# Side-chain chemistry of a minibinder against phenylacetyl-CoA epoxidase subunit D

A site built mostly from loops asks a binder to cover nonpolar side chains while also satisfying exposed backbone groups. On subunit D of 1,2-phenylacetyl-CoA epoxidase, such a site presented aromatic, aliphatic and threonine residues to an 82-residue helical minibinder. All structures and binding outcomes described here were computed, not measured.

Target sequence: MDVSKLNEKEKAVYDALAKVIDPELGVSLIDLGLIYKIDVDDQGVCKINWTLTTMGCPIIDVLTGSIYEAAMSIDGIKKCETKLVYYPQWTPDKMSREARMLLGIHL

Starting binder: SDDEDIRQVFDFLQDPRDVWYIYDQKIKKLKKNPKSKKNRKKIKKLKAELKRTLRRMKRRMKKTLRKMSPKARRIYRLFMKR

A model of the two together, with the target as the first chain:
Amino acid sequence: MDVSKLNEKEKAVYDALAKVIDPELGVSLIDLGLIYKIDVDDQGVCKINWTLTTMGCPIIDVLTGSIYEAAMSIDGIKKCETKLVYYPQWTPDKMSREARMLLGIHL
Amino acid sequence: SDDEDIRQVFDFLQDPRDVWYIYDQKIKKLKKNPKSKKNRKKIKKLKAELKRTLRRMKRRMKKTLRKMSPKARRIYRLFMKR
Repeated sequence: MDVSKLNEKEKAVYDALAKVIDPELGVSLIDLGLIYKIDVDDQGVCKINWTLTTMGCPIIDVLTGSIYEAAMSIDGIKKCETKLVYYPQWTPDKMSREARMLLGIHL
Repeated sequence: SDDEDIRQVFDFLQDPRDVWYIYDQKIKKLKKNPKSKKNRKKIKKLKAELKRTLRRMKRRMKKTLRKMSPKARRIYRLFMKR
């Protein structure tokens, strides 16, 4: 996701998502590279594509709710639609440098 | 080495994602008719089958993990405990 191309509302949603922490990894969803797309149209409909590092995750419903609440907290957002996607495949390269350092990963 | 083991851990994460995708596609097709009792029963069965399959894969991965570095095992636990 190219942050420089986000409109004002999309950037606000992005910043809110940067505060949503994966409770098992202790790293934000943005820093893990789990948020693939943020789209806010002129009607205030927010669409978020996101993924997981692996499947079988028992916290999918928790993360879905946290993503929804973060988006809905932004003024001007009327509706939020989240979509758990498989593609593109998540790899550790999608994590921020800071997240990789925190987790001891240097691939 | 630690780096090779860590790389293998992330390779292990791929198989559960592929299996999940297959089941997710089957479930999405059934959800196109959400009022069908037959489809809701099939979805419940597919979810149970997925859960058993993922549990079995996790057990097999643990056997390989015993030969890996302590660091790689720690990273696996962080990502698979979710």

The binder met the target chiefly through helices 1 and 3. Each variant carried mutations made in the working design, meaning the best binder so far, and was compared with it.

## L13D and K71R

Against the working design, L13D with K71R likely lost heavily on binding. In the binder, L13 had rested on the target's T54, and K71 had hydrogen-bonded to the backbone of the target's G104. The variant had no reliable placement. Arginine keeps lysine's charge, so putting a carboxylate at a nonpolar contact seemed the likelier cause, though the two were not separated.

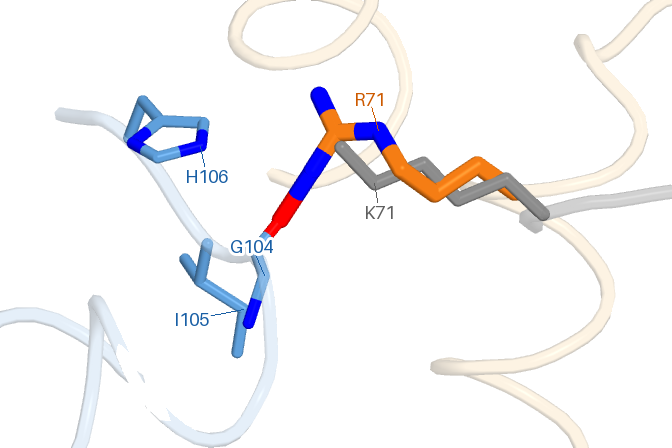
K71R near the target's G104, I105 and H106, with the old side chain gray, the new one orange and target residues blue. In every panel, a dashed line is a polar contact in that particular model; the text counts only contacts that most of the models share.

## D18N and F79L

For D18N with F79L, binding was expected to be much weaker, and the complex could not be modelled with confidence. The binder's D18 had hydrogen-bonded to the target's Y86, while F79 lay against the target's L25, T53, W90, L103 and I105. Asparagine can still form hydrogen bonds, but leucine may have been too small to span that largely hydrophobic patch.

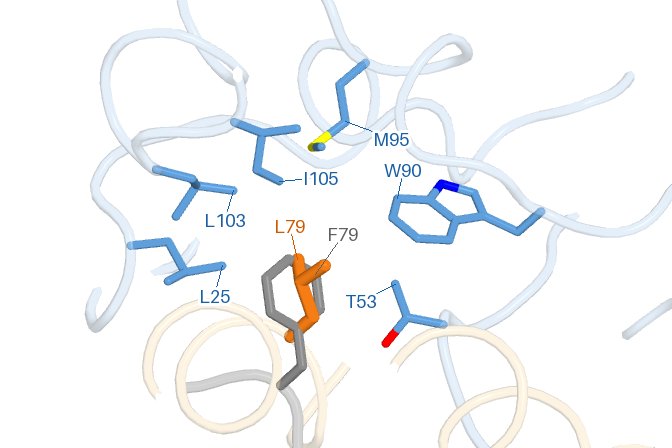
F79L among the target's L25, T53, W90, L103 and I105.

## F10Y and Y21L

F10Y and Y21L together produced far weaker predicted binding. The binder's F10 had touched the target's W90, P92, I105 and L107, and Y21 had leaned on the target's Y86 and Y87. No dependable pose emerged. An added hydroxyl in greasy surroundings or the loss of an aromatic partner for the tyrosines could each have been responsible.

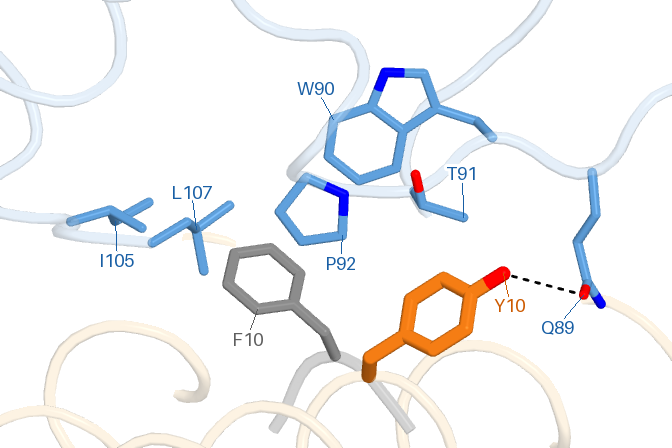
F10Y beside the target's W90, P92, I105 and L107.

## L13Q, R17I and K81Y

Placed in the working design, L13Q, R17I and K81Y shifted predicted binding unfavorably and left the pose uncertain. The binder's R17 had hydrogen-bonded to the target's T51 and the backbone of L52 and Y86, which an isoleucine side chain cannot do. Glutamine also made the contact with the target's T54 more polar, whereas K81 had only grazed the target. The starting binder remained the working design.

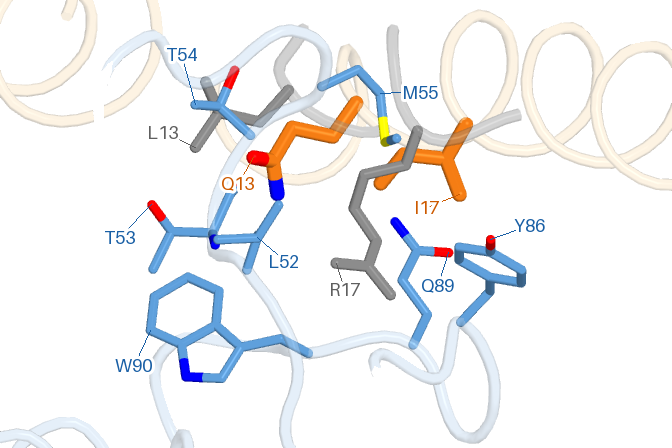
R17I and L13Q near the target's T53, T54, M55 and Y86.

## D3K, R17N and K71N

The combination of D3K, R17N and K71N likely won on binding, and it became the working design. In place of arginine's hydrogen bonds, N17 bonded to the backbone of the target's T53 and M55 while still touching M55. A short amide, able both to donate and to accept, plausibly suited this loop.

K3, like D3, only brushed the target's H106 and L107, and N71 gave up the hydrogen bond to the target's G104. Elsewhere, the binder's L78 gained contact with the target's L25, while F10, W20 and F79 lost the target's L107, Y86 and L103, respectively. No single mutation could be credited.

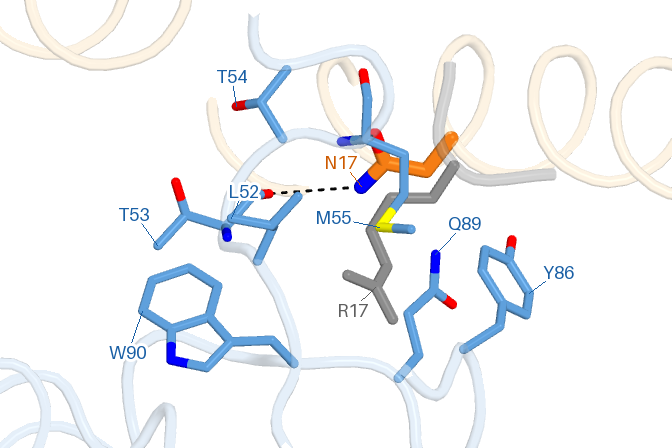
R17N beside the target's L52, T53, T54, M55 and Y86.

## F10Q and F79M

With F10Q and F79M, binding was expected to be weaker than the working design's. Q10 no longer sat against the target's W90, P92 and I105, and M79 kept W90 but lost L25 and I105. The binder shifted: its D2 engaged the target's H106, while I6 left the target's L107 and hydrogen bonds from N17 to the target's T53 and from D18 to its Y86 disappeared. The two rings had probably helped hold the helices in register.

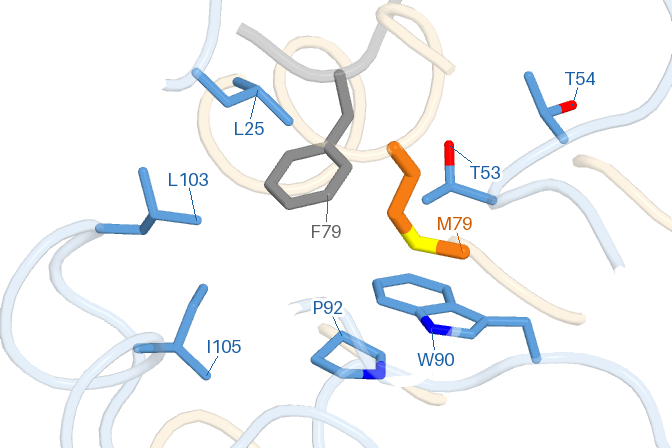
F79M among the target's L25, T53, W90 and I105.

## F79Y and R82Q

The result of F79Y with R82Q was much weaker predicted binding, with no trustworthy pose. The binder's R82 had formed a salt bridge with the target's D22 and a hydrogen bond to its T53. Glutamine removed that charge, and tyrosine brought a hydroxyl to the nonpolar patch around F79. Either could have been costly.

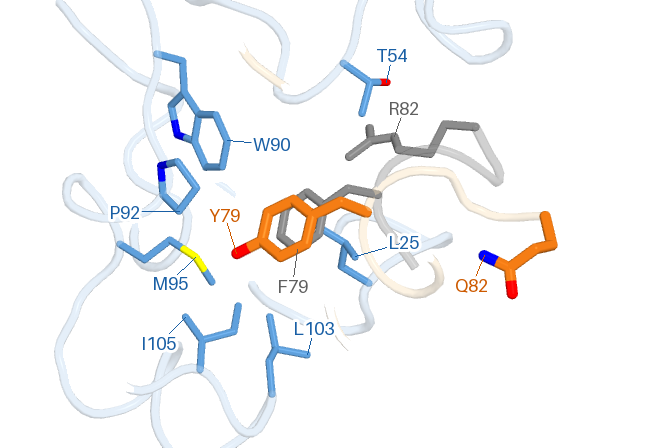
F79Y and R82Q with the target's L25, T54, W90, L103 and I105.

## I6D and Q14G

Introducing I6D and Q14G moved predicted binding sharply downward, and the binder's position became unclear. Its I6 had covered the target's L107, and Q14 had lain along the target's Q89. Aspartate is a poor partner for leucine, and glycine both removes a side chain and tends to loosen a helix.

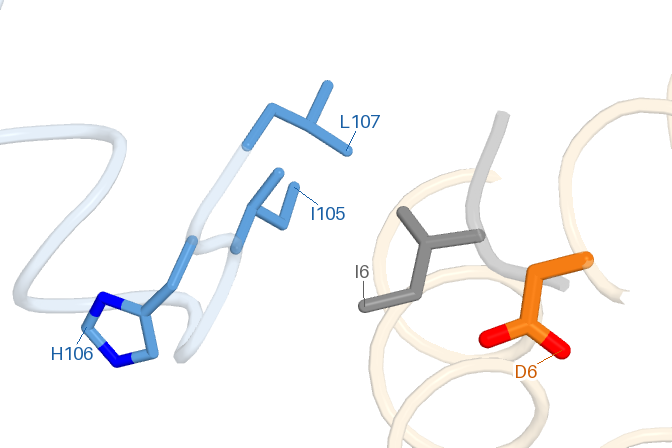
I6D near the target's I105, H106 and L107, with the variant laid onto the earlier design's pose.

## N17T and F79H

N17T with F79H likely lost by a wide margin, yielding no credible complex. Threonine, shorter and branched, may not have reached the target backbone at T53 and M55 as N17 had. Histidine kept a ring at binder position 79, but a smaller and more polar one for the target's L25, W90 and I105.

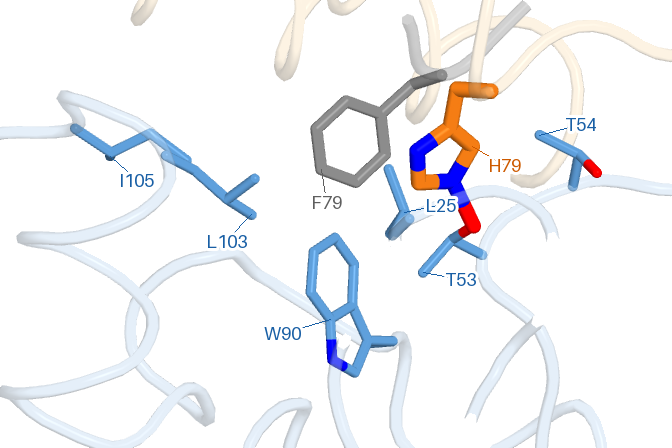
F79H among the target's L25, T53, W90 and I105.

## F79H and R82N

For F79H paired with R82N, much weaker binding was expected, again without a settled pose. Asparagine could not preserve the salt bridge to the target's D22. The recurrence of F79H cast suspicion on histidine, although each of its partner mutations had also altered a contact.

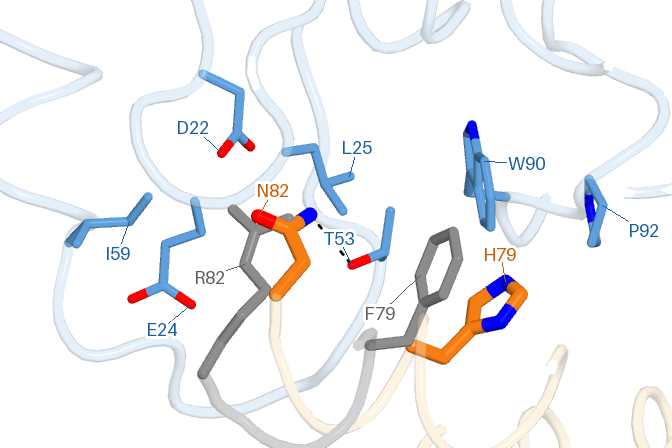
F79H and R82N near the target's D22, E24, L25, T53 and W90.

## I6P and R82E

I6P and R82E gave far weaker modelled binding and no reliable arrangement of the chains. Proline replaced the isoleucine against the target's L107 and may have distorted helix 1. Glutamate reversed the charge beside the target's D22 and E24, plausibly turning attraction into repulsion.

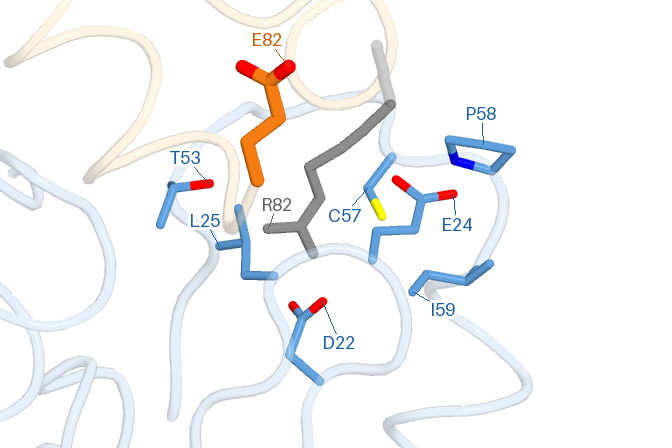
R82E near the target's D22, E24, T53 and C57, with the variant laid onto the earlier design's pose.

## Q14R, N17G and N71L

In the working design, Q14R, N17G and N71L shifted predicted binding very unfavorably, leaving the pose unresolved. Glycine removed the amide that had bonded to the target's T53 and M55, and arginine added bulk and charge beside its Q89. Since N71 had only skimmed the target's G104, the helix 1 mutations seemed the likelier causes.

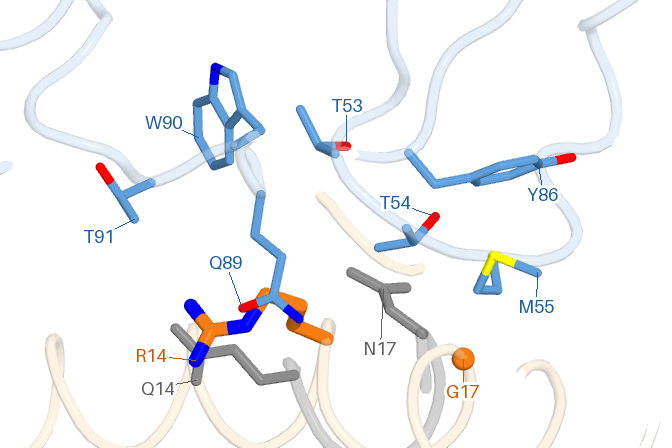
N17G and Q14R near the target's T53, T54, M55 and Q89.

## Y21K, I75P and F79M

Against the working design, Y21K, I75P and F79M likely lost badly, and the binder could not be placed with confidence. Aromatic contact with the target's Y86 and Y87 was removed along with the F79 ring. Proline also replaced the binder's I75, which had touched the target's I105, and probably disrupted helix 3.

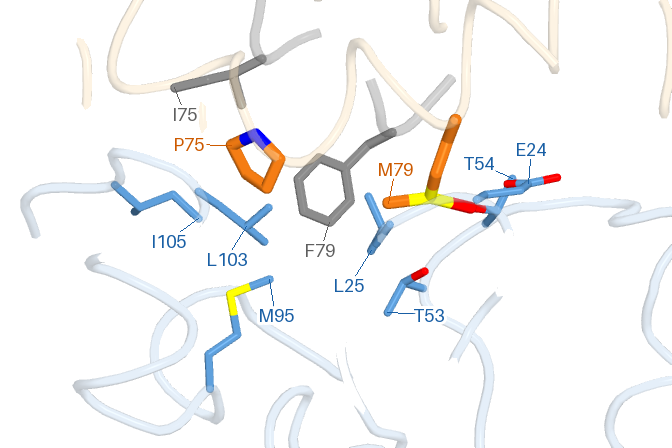
F79M and I75P near the target's L25, T53, L103 and I105.

## P16Y and D18H

For P16Y with D18H, binding was expected to be much stronger, and this variant became the working design. The binder's P16 had made no steady contact, and Y16 only brushed the target's T54 and M55. H18 kept a side-chain hydrogen bond to the target's Y86, though the backbone one was lost.

These small changes did not explain so large a gain. Replacing proline may instead have let helix 1 sit better: K3 now touched the target's L107, L13 met its T54, and the backbone of Q14 bonded to its Q89. The binder's R82 lost its hydrogen bond to the target's T53. Neither mutation was tested alone.

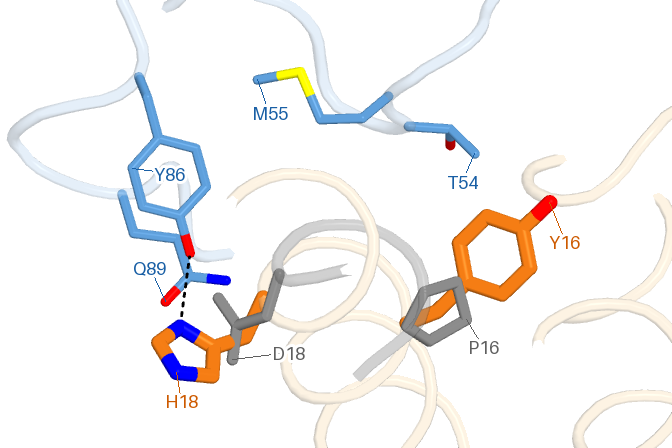
D18H and P16Y beside the target's T54, M55, Y86 and Q89.

## D2Y and N17D

What D2Y and N17D produced was weaker predicted binding. Binder position 2 stayed at the fringe, near the target's H106. D17 kept the hydrogen bond to the target's M55 backbone but lost that to T53, and the binder's L13 slipped off the target's T54. Aspartate resembles asparagine in shape but lacks its donor group, which could account for the missing bond.

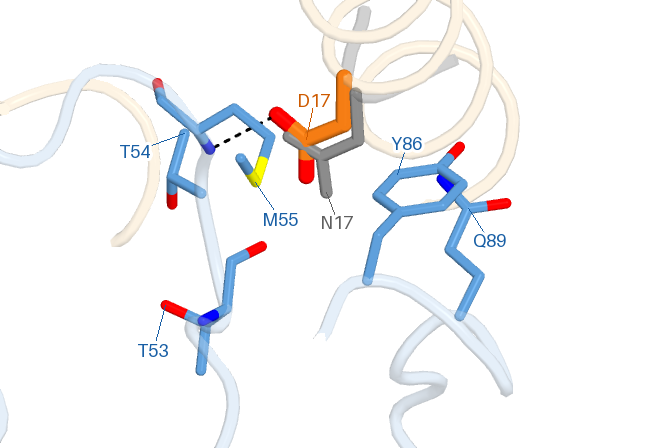
N17D beside the target's T53, T54 and M55.

## F10M and Y16Q

Placing F10M and Y16Q in the working design shifted predicted binding steeply downward. M10 retained the target's P92 and I105 but lost W90, suggesting that a flexible chain could not replace the ring. Q16 only grazed the target's T54. The binder's L13 lost T54, and Q14 moved from the target's Q89 to T91. The variant was not carried forward.

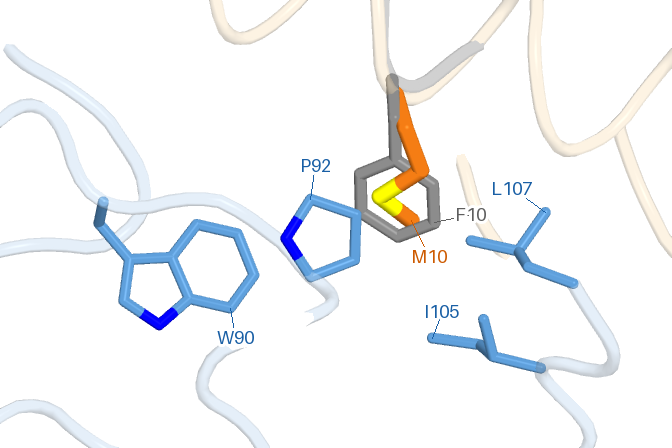
F10M among the target's W90, P92, I105 and L107.

## The resulting design

The best design overall carried D3K, P16Y, R17N, D18H and K71N. It was predicted to bind far better than the starting binder, through a confidently modelled interface.

Final binder: SDKEDIRQVFDFLQDYNHVWYIYDQKIKKLKKNPKSKKNRKKIKKLKAELKRTLRRMKRRMKKTLRKMSPNARRIYRLFMKR

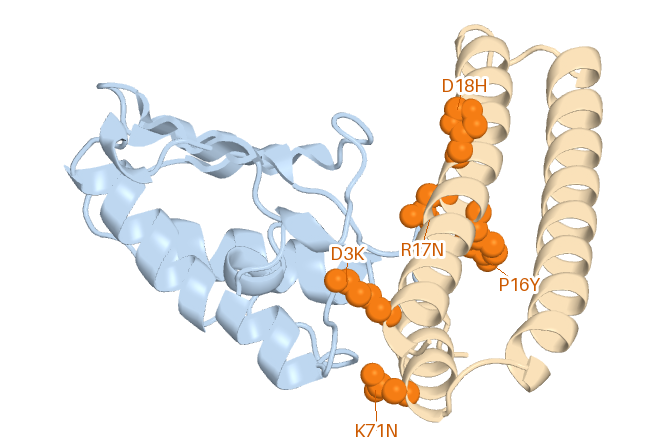
The whole final complex, with the target pale blue, the binder pale orange and side chains that differ from the start as orange spheres.

## What the predictions favor at this site

The predictions favored phenylalanine at binder positions 10 and 79, both against the target's W90 and I105, with F10 also reaching P92 and F79 reaching L25. Every variant that replaced either fared worse. Around them, the binder's I6, L13, I75 and L78 supplied aliphatic contacts to the target's L107, T54, I105 and L25, respectively, while W20 covered the target's M55 and Y21 met its Y86 and Y87.

Among polar contacts, the models favored asparagine at binder position 17 for the target's T53 and M55 backbone, glutamine at 14 for its Q89, and histidine at 18 for its Y86, the last together with tyrosine at 16. In the final model, the binder's N71, R74 and K81 also bonded to the target backbone at G104, L103 and E24. Arginine at 82 appeared worth keeping, although its salt bridge was not among the final contacts.

The predictions argued against proline or glycine in the contacting helices, charges at nonpolar contacts, and acids at binder positions 17 and 82. Because mutations always came in groups, each of these preferences remained an inference.